Scientist: The target is a ribosomal protein eL8/eL30/eS12/Gadd45 domain-containing protein from Bacillota, and the binder is a nanobody.

Target sequence: MDILNETAPEVPPSLWELRTEQKVVGVKQLKKALREGRAQRVFLAENADPHLTASVVQLCSQCQVPCTWVSTMEDLGRACGIHVGAAAAAVITPGT

Starting design: EVQLVESGGGLVQPGGSLTLSCAASGFDVSTNTMAWYRQAPGKKRELVAGISELGTTHYMDSVKGRFTISRDNAKNSVYLQMNSLRAEDTAVYYCATALEIYEGSGGNSRPKDLWGQGTLVTVSS

Folding the sequences together gives this model.
């Protein structure tokens, strides 16, 4: 019996917005959303390729969009509702 | 200092209604994402509903149309109105938020999840 796994939510309070339709997943789509001014908050996995995440951090700084770090690509992917890890994701503005 | 306190749980018949309340202290509910989770015995804690800083709401599929999350900034509180309750809604309900803990650019110690103590809802004839 693994008691720790029985109490941990699949989507923690910090990441629940990634279960909505108001998101993009992946570095390519995230950078596009940043350049288009649609990204509100960016999430990056600490164990992702540091060259990829560093480039995203720099773009976030230029666009004045907050970055939040998540421990693993697995945790970030699971929060997004996908079956693979994710290096990066963002909450985006609703259409208007 | 910083805490969330749930209330309003109880025993209710199927089809009944309850309103859960979550009072926050030490931070403003108006500027933080807030959510309700639930955990049935022997099951994983699951997201029920959330409300963002911008007022965007989200609901798990099984509660859509029956549950409503709302925020009252004057009382620094969040609510979960539960209608048309079913036996499978029986659980301990937790209020939760995520607080930003800054360590500077690129810090590794954020965000920090905050949980209430939970309030029990039992749906039974």
């Amino acid at each position: 019996m693994d008691i720790l796994n029985e109490t941990a939510p699949e989507v923690p309070p910090s990441l629940w917005e990634l279960r909505t339709e108001q998101k993009v997943v992946g570095v390519k789509q995230l950078k596009k959303a940043l350049r288009e001014g649609r990204a509100q908050r960016v999430f990056l996995a600490e164990n992702a390729d540091p060259h990829l995440t560093a480039s995203v951090v720099q773009l976030c700084s230029q666009c004045q969009v907050p970055c939040t770090w998540v421990s693993t690509m697995e945790d970030l992917g699971r929060a997004c509702g996908i079956h693979v890890g994710a290096a990066a994701a963002a909450v985006i503005t609703p259409g208007t | 200092e910083v805490q969330l306190v749930e209330s309003g749980g109880g025993l209710v018949q199927p089809g009944g209604s309850l309103t859960l309340s979550c009072a926050a202290s030490g931070f403003d509910v108006s500027t933080n994402t807030m959510a309700w989770y639930r955990q049935a015995p022997g099951k994983k804690r699951e997201l029920v509903a959330g409300i963002s800083e911008l007022g965007t709401t989200h609901y798990m599929d099984s509660v859509k149309g029956r549950f409503t999350i709302s925020r009252d900034n004057a009382k620094n509180s969040v609510y979960l109105q539960m209608n048309s309750l079913r036996a499978e809604d029986t659980a301990v309900y937790y209020c939760a938020t995520a607080l930003e803990i800054y360590e500077g650019s690129g810090g590794n110690s954020r965000p920090k999840d905050l949980w209430g103590q939970g309030t029990l809802v039992t749906v039974s004839s």

How does this design sit on the target?

Colleague: Every structure and outcome here is a prediction, not a measurement. Numbering runs sequentially along each chain, without an antibody scheme.

The binder's framework residues Tyr37 and Trp115 lie against target Pro9 and Pro13, while Ala96, Ala98, Pro111 and Asp113 of its CDR3 loop cover target Pro13 and Ser14. Binder Thr33, Leu47, Ser52 and His58 gather around target Trp16. Binder Glu53 forms a salt bridge with target Arg41 but sits near the like charge of target Glu17.

Scientist: Each round changes the best binder so far, the parent. Will Gly50 to Leu with Ala98 to Ser let it engage the target more strongly?

Colleague: No, far less strongly, by the prediction. Leu50 rests on target Trp16, which glycine only grazed, and Ser98 touches target Pro13 as well as Ser14. However, binder Tyr37 loses its hydrogen bond to the backbone of target Pro12. The added bulk may unsettle a close fit, though either replacement could be responsible.

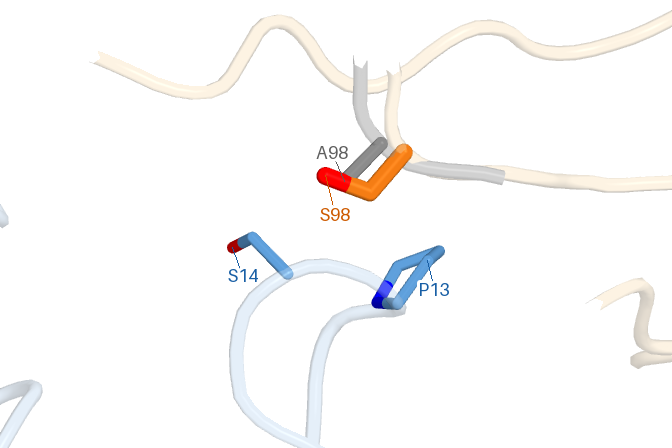
Ala98 to Ser beside target Pro13 and Ser14, with the old side chain gray, the new one orange and target residues blue. Dashes in these pictures mark polar contacts in a single prediction; only those that persist from model to model count as bonds in the text.

Scientist: Would the Asn108 to Ile variant hurt the binder's grip?

Colleague: No, it is predicted to improve it, and it becomes the parent. Asparagine hardly reached target Glu46, whereas isoleucine settles against target Val57 and Trp69, a greasy patch that plausibly suits it. Neighbouring binder Ser109 also gains hydrogen bonds to target Thr68 and the backbone of Cys67.

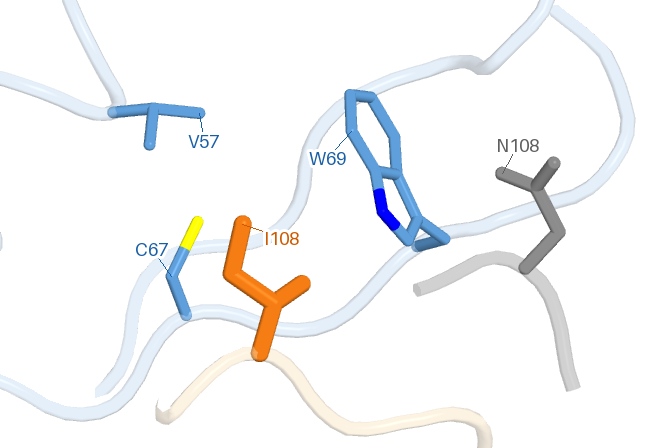
Asn108 to Ile near target Val57, Cys67 and Trp69, with the old binder laid onto the new pose.

Scientist: Is Leu54 to His likely to strengthen binding?

Colleague: No, it is predicted to be neutral, so the parent stays. Histidine leans on target Gln40, which leucine only brushed, but that extra contact seems to be worth little.

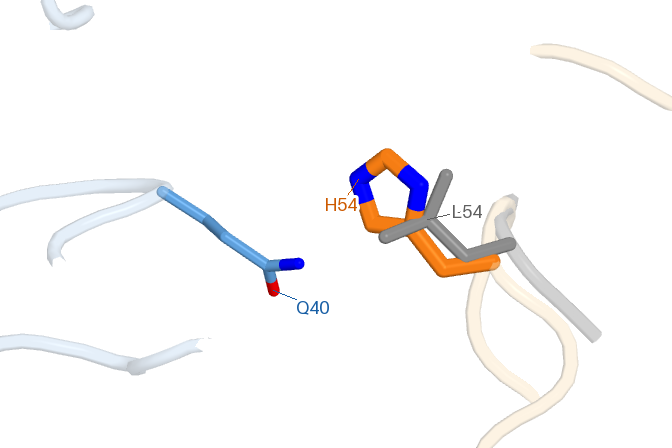
Leu54 to His beside target Gln40.

Scientist: Do Leu54 to Thr, Ile108 to Leu and Ser109 to Asp help or hurt?

Colleague: They hurt predicted binding. Position 54 still only skims target Gln40, and Leu108 still meets target Val57 and Trp69. Asp109 keeps serine's backbone pairing with target Trp69 but loses the hydrogen bonds to Cys67 and Thr68. That loss is a plausible cause, though this round doesn't isolate it.

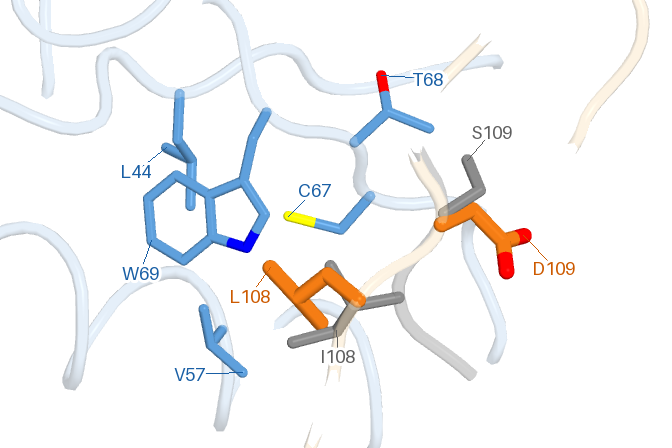
Ile108 to Leu and Ser109 to Asp among target Leu44, Val57, Cys67, Thr68 and Trp69.

Scientist: Will Ile51 to Asn, Ser109 to Met and Arg110 to Phe make the binder engage more strongly?

Colleague: No, much weaker binding is expected, and the binder cannot be placed reliably. In the parent, Ser109 hydrogen-bonds to target Thr68 and Arg110 forms a salt bridge with target Glu46, polar roles these hydrophobic replacements are ill suited to fill. Ile51 scarcely meets target Trp16, so asparagine there might instead disturb the nanobody's own fold.

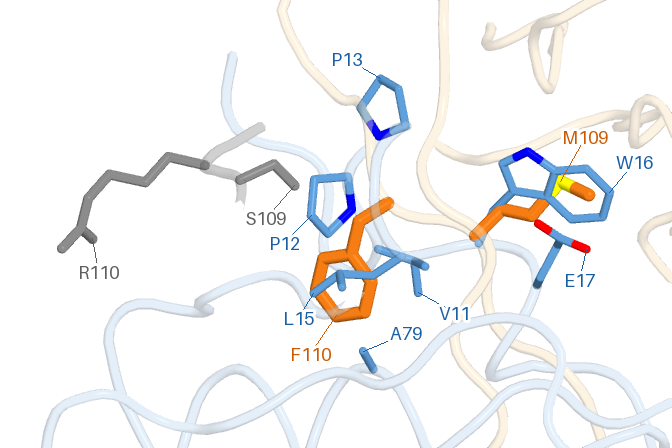
Arg110 to Phe and Ser109 to Met, laid onto the parent's pose, with target residues including Pro13, Leu15 and Trp16.

Scientist: Would Ala35 to Trp, Ile51 to Phe and Arg110 to Tyr hurt the grip?

Colleague: Yes, they are predicted to weaken it greatly, leaving no dependable pose to inspect. Binder Ala35 and Ile51 only graze target Trp16 in the parent, and there may be no room for large rings at those positions. Tyr110 also gives up the charge that paired with target Glu46.

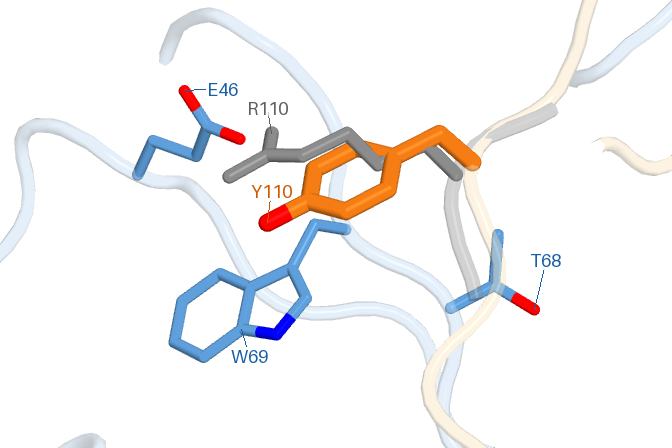
Arg110 to Tyr with target Glu46, Thr68 and Trp69.

Scientist: Are Leu54 to Ser, Thr56 to Asn and Ala98 to Val likely to strengthen binding?

Colleague: No, they are expected to weaken it sharply. Positions 54 and 56 lose their faint contacts with target Gln40 and Trp16. Val98 touches target Pro13 and Ser14 as alanine did, but binder Tyr37 loses its bond to target Pro12, and binder Leu47 leaves Trp16. The branched valine may wedge the surfaces apart.

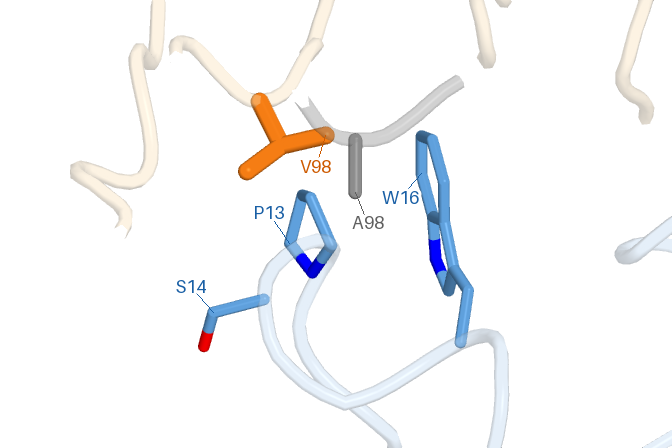
Ala98 to Val beside target Pro13, Ser14 and Trp16.

Scientist: Does Ser52 to Leu help or hurt?

Colleague: It hurts, in the prediction. Leucine presses on target Trp16 and Glu17, which serine scarcely reached, while binder His58 loses target Thr20. Other contacts appear, so the explanation is unclear. A greasy side chain may be a poor neighbour for the charged Glu17.

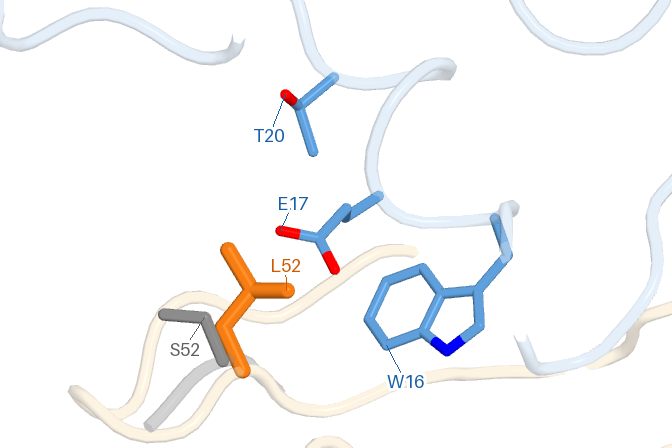
Ser52 to Leu near target Trp16, Glu17 and Thr20.

Scientist: Will Ala35 to Tyr, Ala98 to Met and Ile108 to Leu give stronger engagement?

Colleague: No, the computed binding is far weaker, with no trustworthy pose. Leucine preserves the hydrophobic character facing target Val57 and Trp69. Crowding seems a likelier problem, since large side chains replace the alanines beside target Trp16, Pro13 and Ser14.

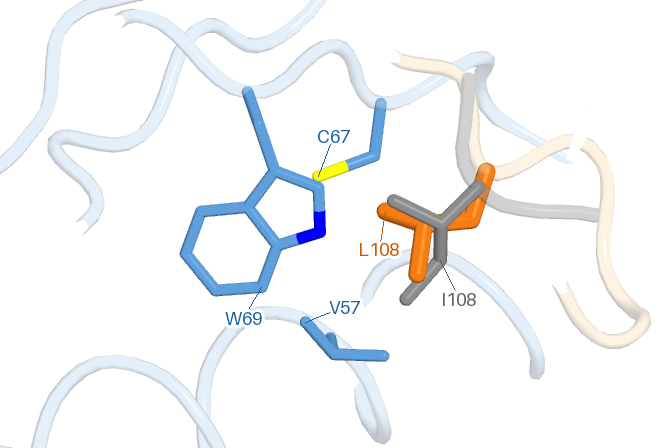
Ile108 to Leu with target Val57, Cys67 and Trp69.

Scientist: Would Glu100 to Arg with Gly107 to Pro hurt the grip?

Colleague: No, the predicted grip improves, and both pass into the new parent. Glycine hardly met target Cys67. Proline makes a backbone hydrogen bond with it, nestles against target Ser61 and Val65, and may stiffen the loop. Arg100 trades a salt bridge with target Arg41 for a like-charge approach, which looks unfavorable, but the two effects cannot be separated here.

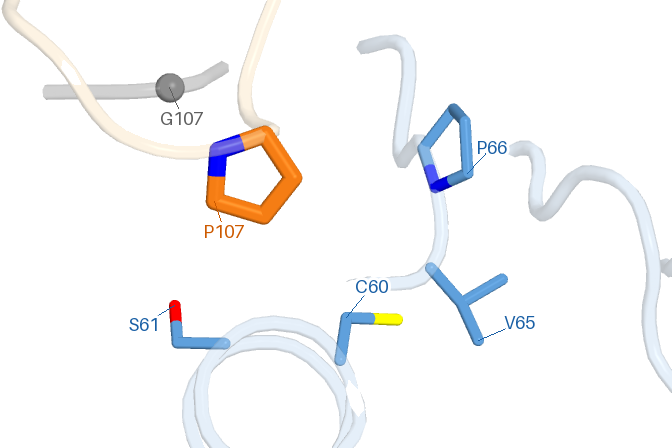
Gly107 to Pro beside target Cys60, Ser61, Val65 and Pro66.

Scientist: Is Thr97 to Glu with Glu103 to Ile likely to strengthen binding?

Colleague: No, modelled binding falls steeply, and the binder's placement becomes uncertain. Thr97 only skirted target Pro13, as Glu103 did target Trp69, so the old contacts don't explain this.

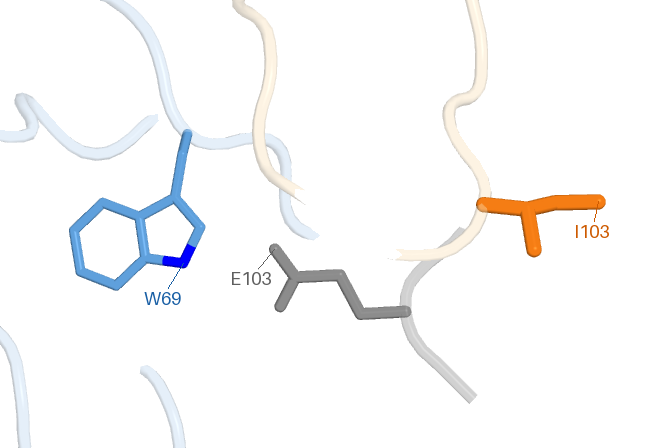
Glu103 to Ile near target Trp69, with the variant laid onto the parent's pose.

Scientist: Does Glu53 to Trp with Pro107 to Val help or hurt?

Colleague: It hurts predicted binding. Trp53 hydrogen-bonds to target Glu17 and lies against Gln40 and Arg41, but forfeits the salt bridge to Arg41. Val107 keeps the backbone bond to target Cys67 and contact with Val65, exchanging Ser61 for Cys60 and Gln64. Losing the charge pair or proline's rigidity may outweigh the gains.

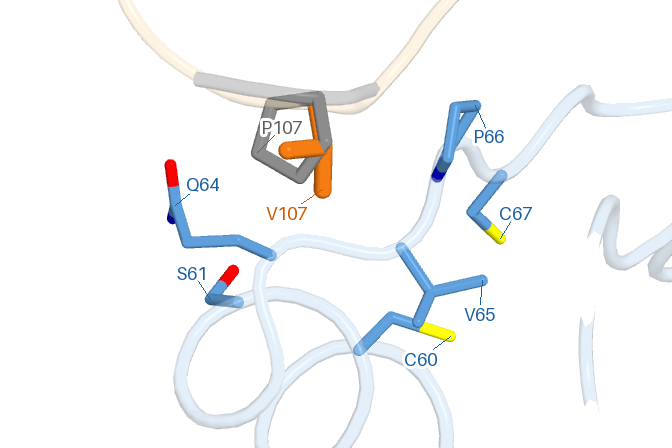
Pro107 to Val among target Cys60, Ser61, Gln64, Val65, Pro66 and Cys67.

Scientist: Will His58 to Ala, Ser109 to Asp and Asp113 to Ser let the binder engage more strongly?

Colleague: No, far less strongly, as modelled. Ala58 retains target Trp16 but loses Arg19. Asp109 keeps its backbone pairing yet lacks serine's hydrogen bond to target Thr68, and Ser113 touches target Pro13 as aspartate did. Aspartate at 109 is again suspect, though never tried alone.

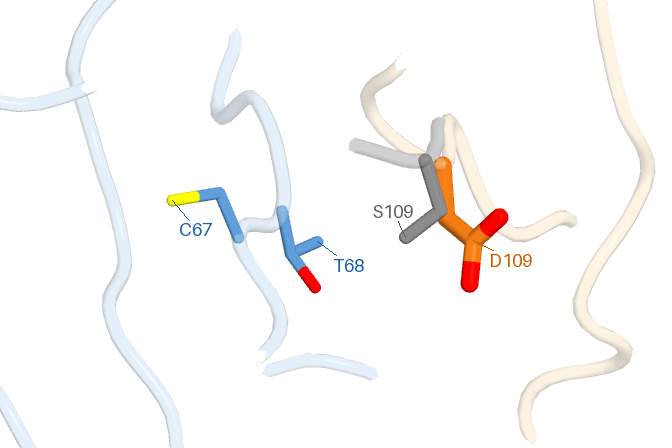
Ser109 to Asp beside target Cys67 and Thr68.

Scientist: Would Arg110 to Tyr by itself hurt the grip?

Colleague: No, binding is predicted to hold steady, and the parent keeps arginine. Tyrosine still lies against target Trp69 and replaces the salt bridge to target Glu46 with a hydrogen bond. The charge seems dispensable, which shifts suspicion in the earlier Tyr110 round toward binder Trp35 or Phe51.

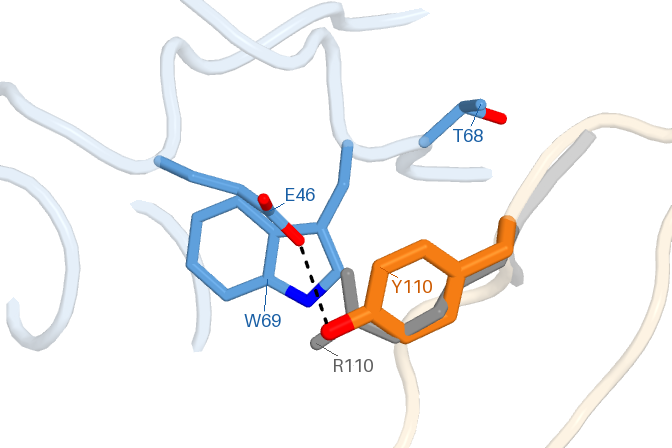
Arg110 to Tyr beside target Glu46, Thr68 and Trp69.

Scientist: Is Ala98 to Met likely to strengthen binding?

Colleague: No, this replacement alone is predicted to weaken it severely. Alanine fits against target Pro13 and Ser14, whereas methionine keeps only Ser14, and binder His58 loses target Arg19. The space probably suits only a very small side chain, consistent with the rounds containing serine and valine here.

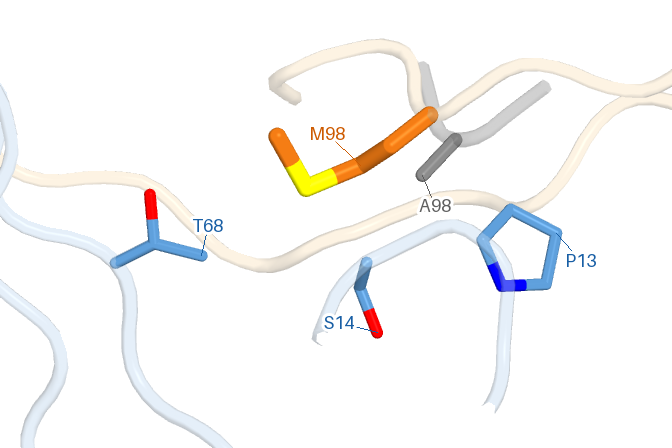
Ala98 to Met near target Pro13, Ser14 and Thr68.

Scientist: Do Ala98 to Lys, Arg100 to Glu and Glu103 to Asp help or hurt?

Colleague: They hurt the computed binding badly. Lys98 forms a salt bridge with target Glu17, but loses target Pro13 and approaches the positive Arg41. Glu100 restores its bridge to Arg41, while Asp103 loses a faint contact with target Trp69. The new charge pairs apparently cannot make up for a long side chain at 98.

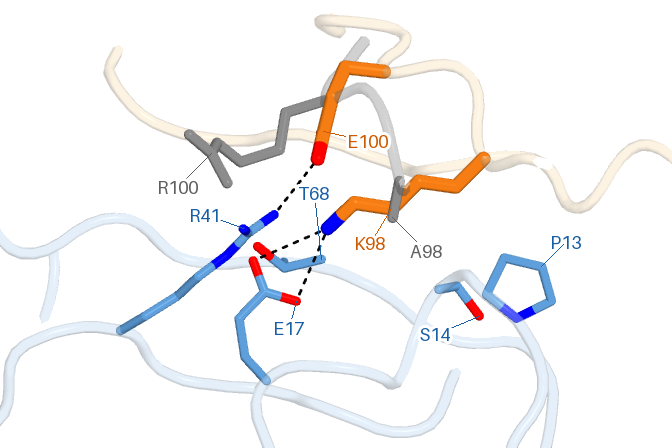
Ala98 to Lys and Arg100 to Glu among target Pro13, Ser14, Glu17, Arg41 and Thr68.

Scientist: Will Glu53 to Asp, His58 to Ile and Asp113 to Glu give stronger engagement?

Colleague: Yes, stronger binding is predicted, and this becomes the parent. Asp53 preserves the bridge to target Arg41, still near Glu17. Ile58 keeps a hydrophobic surface against target Trp16 while releasing Arg19. The longer Glu113 stays on target Pro13 and adds a hydrogen bond to Ser14. Binder Leu54 also gains target Arg41, and binder Ile108 regains target Trp69. No single replacement can take the credit.

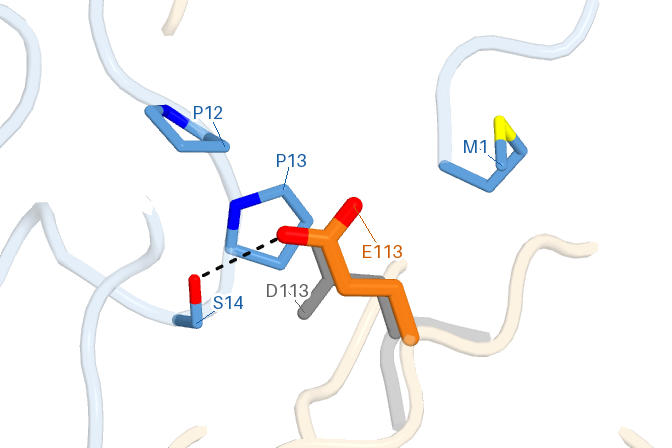
Asp113 to Glu beside target Met1, Pro12, Pro13 and Ser14.

Scientist: Would Ile51 to Tyr, Arg110 to Tyr and Glu113 to Phe hurt the grip?

Colleague: Yes, they are expected to weaken it. Position 51 remains marginal to target Trp16, and Tyr110 again swaps the bridge to target Glu46 for a hydrogen bond. Phe113 spreads over target Pro12, Pro13 and Ser14 but loses the hydrogen bond to Ser14, while binder Pro107 loses target Ser61 and its bond to Cys67. Since Tyr110 was neutral in an earlier parent, the other replacements are likelier causes.

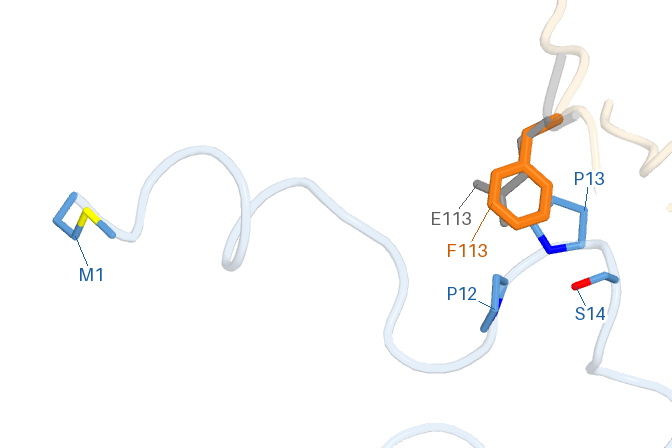
Glu113 to Phe beside target Met1, Pro12, Pro13 and Ser14.

Scientist: Is Arg100 to Glu with Glu113 to Gly likely to strengthen binding?

Colleague: No, predicted binding is far weaker. Glu100 removes the like charge near target Arg41 but forms no bridge this time, merely brushing target Thr68. Gly113 abandons target Pro13 and Ser14 and may loosen the loop, a plausible source of the loss.

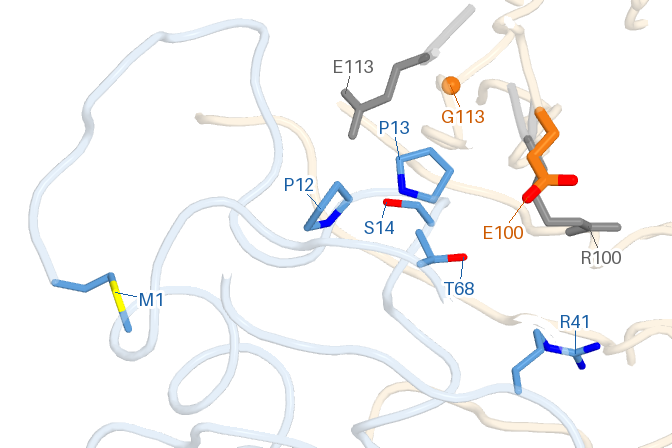
Glu113 to Gly and Arg100 to Glu with target residues including Pro13, Ser14, Arg41 and Thr68.

Scientist: Which design comes out best overall?

Colleague: The one carrying Glu53 to Asp, His58 to Ile, Glu100 to Arg, Gly107 to Pro, Asn108 to Ile and Asp113 to Glu. It is predicted to bind far better than the start, with a confidently modelled interface.

Final design: EVQLVESGGGLVQPGGSLTLSCAASGFDVSTNTMAWYRQAPGKKRELVAGISDLGTTIYMDSVKGRFTISRDNAKNSVYLQMNSLRAEDTAVYYCATALRIYEGSGPISRPKELWGQGTLVTVSS

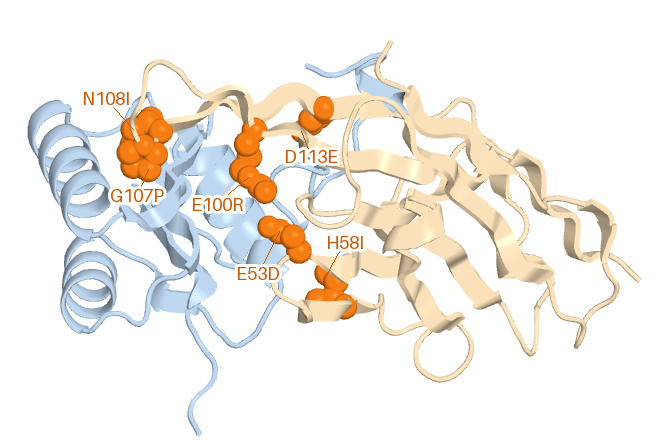
The whole final complex, with the target pale blue, the binder pale orange and side chains that differ from the start as orange spheres.

Scientist: What does this target want from a binder?

Colleague: The predictions favor a CDR3 whose backbone pairs with the target strand from Cys67 to Trp69. The clearest gain is hydrophobic isoleucine at binder position 108, against target Val57 and Trp69. Around it, the favored binder has proline at 107, serine at 109 to bond with target Thr68, and at 110 a side chain, arginine or tyrosine, that covers Trp69 while offering a polar group to target Glu46.

The best design also keeps its aromatic Tyr37 and Trp115 on target Pro9 and Pro13, and its Leu47 on target Trp16, although these were never varied. Isoleucine at binder position 58 and acidic residues at 53 and 113, facing target Arg41 and Ser14 respectively, are favored as a group.

The predictions argue for keeping binder Ala98 small and against leucine at 52. Less certainly, because the replacements came in combinations, they disfavor large rings at 35, aspartate at 109 and stripping the side chain from 113. Extra contacts and salt bridges appear to offer little when they disturb the existing fit.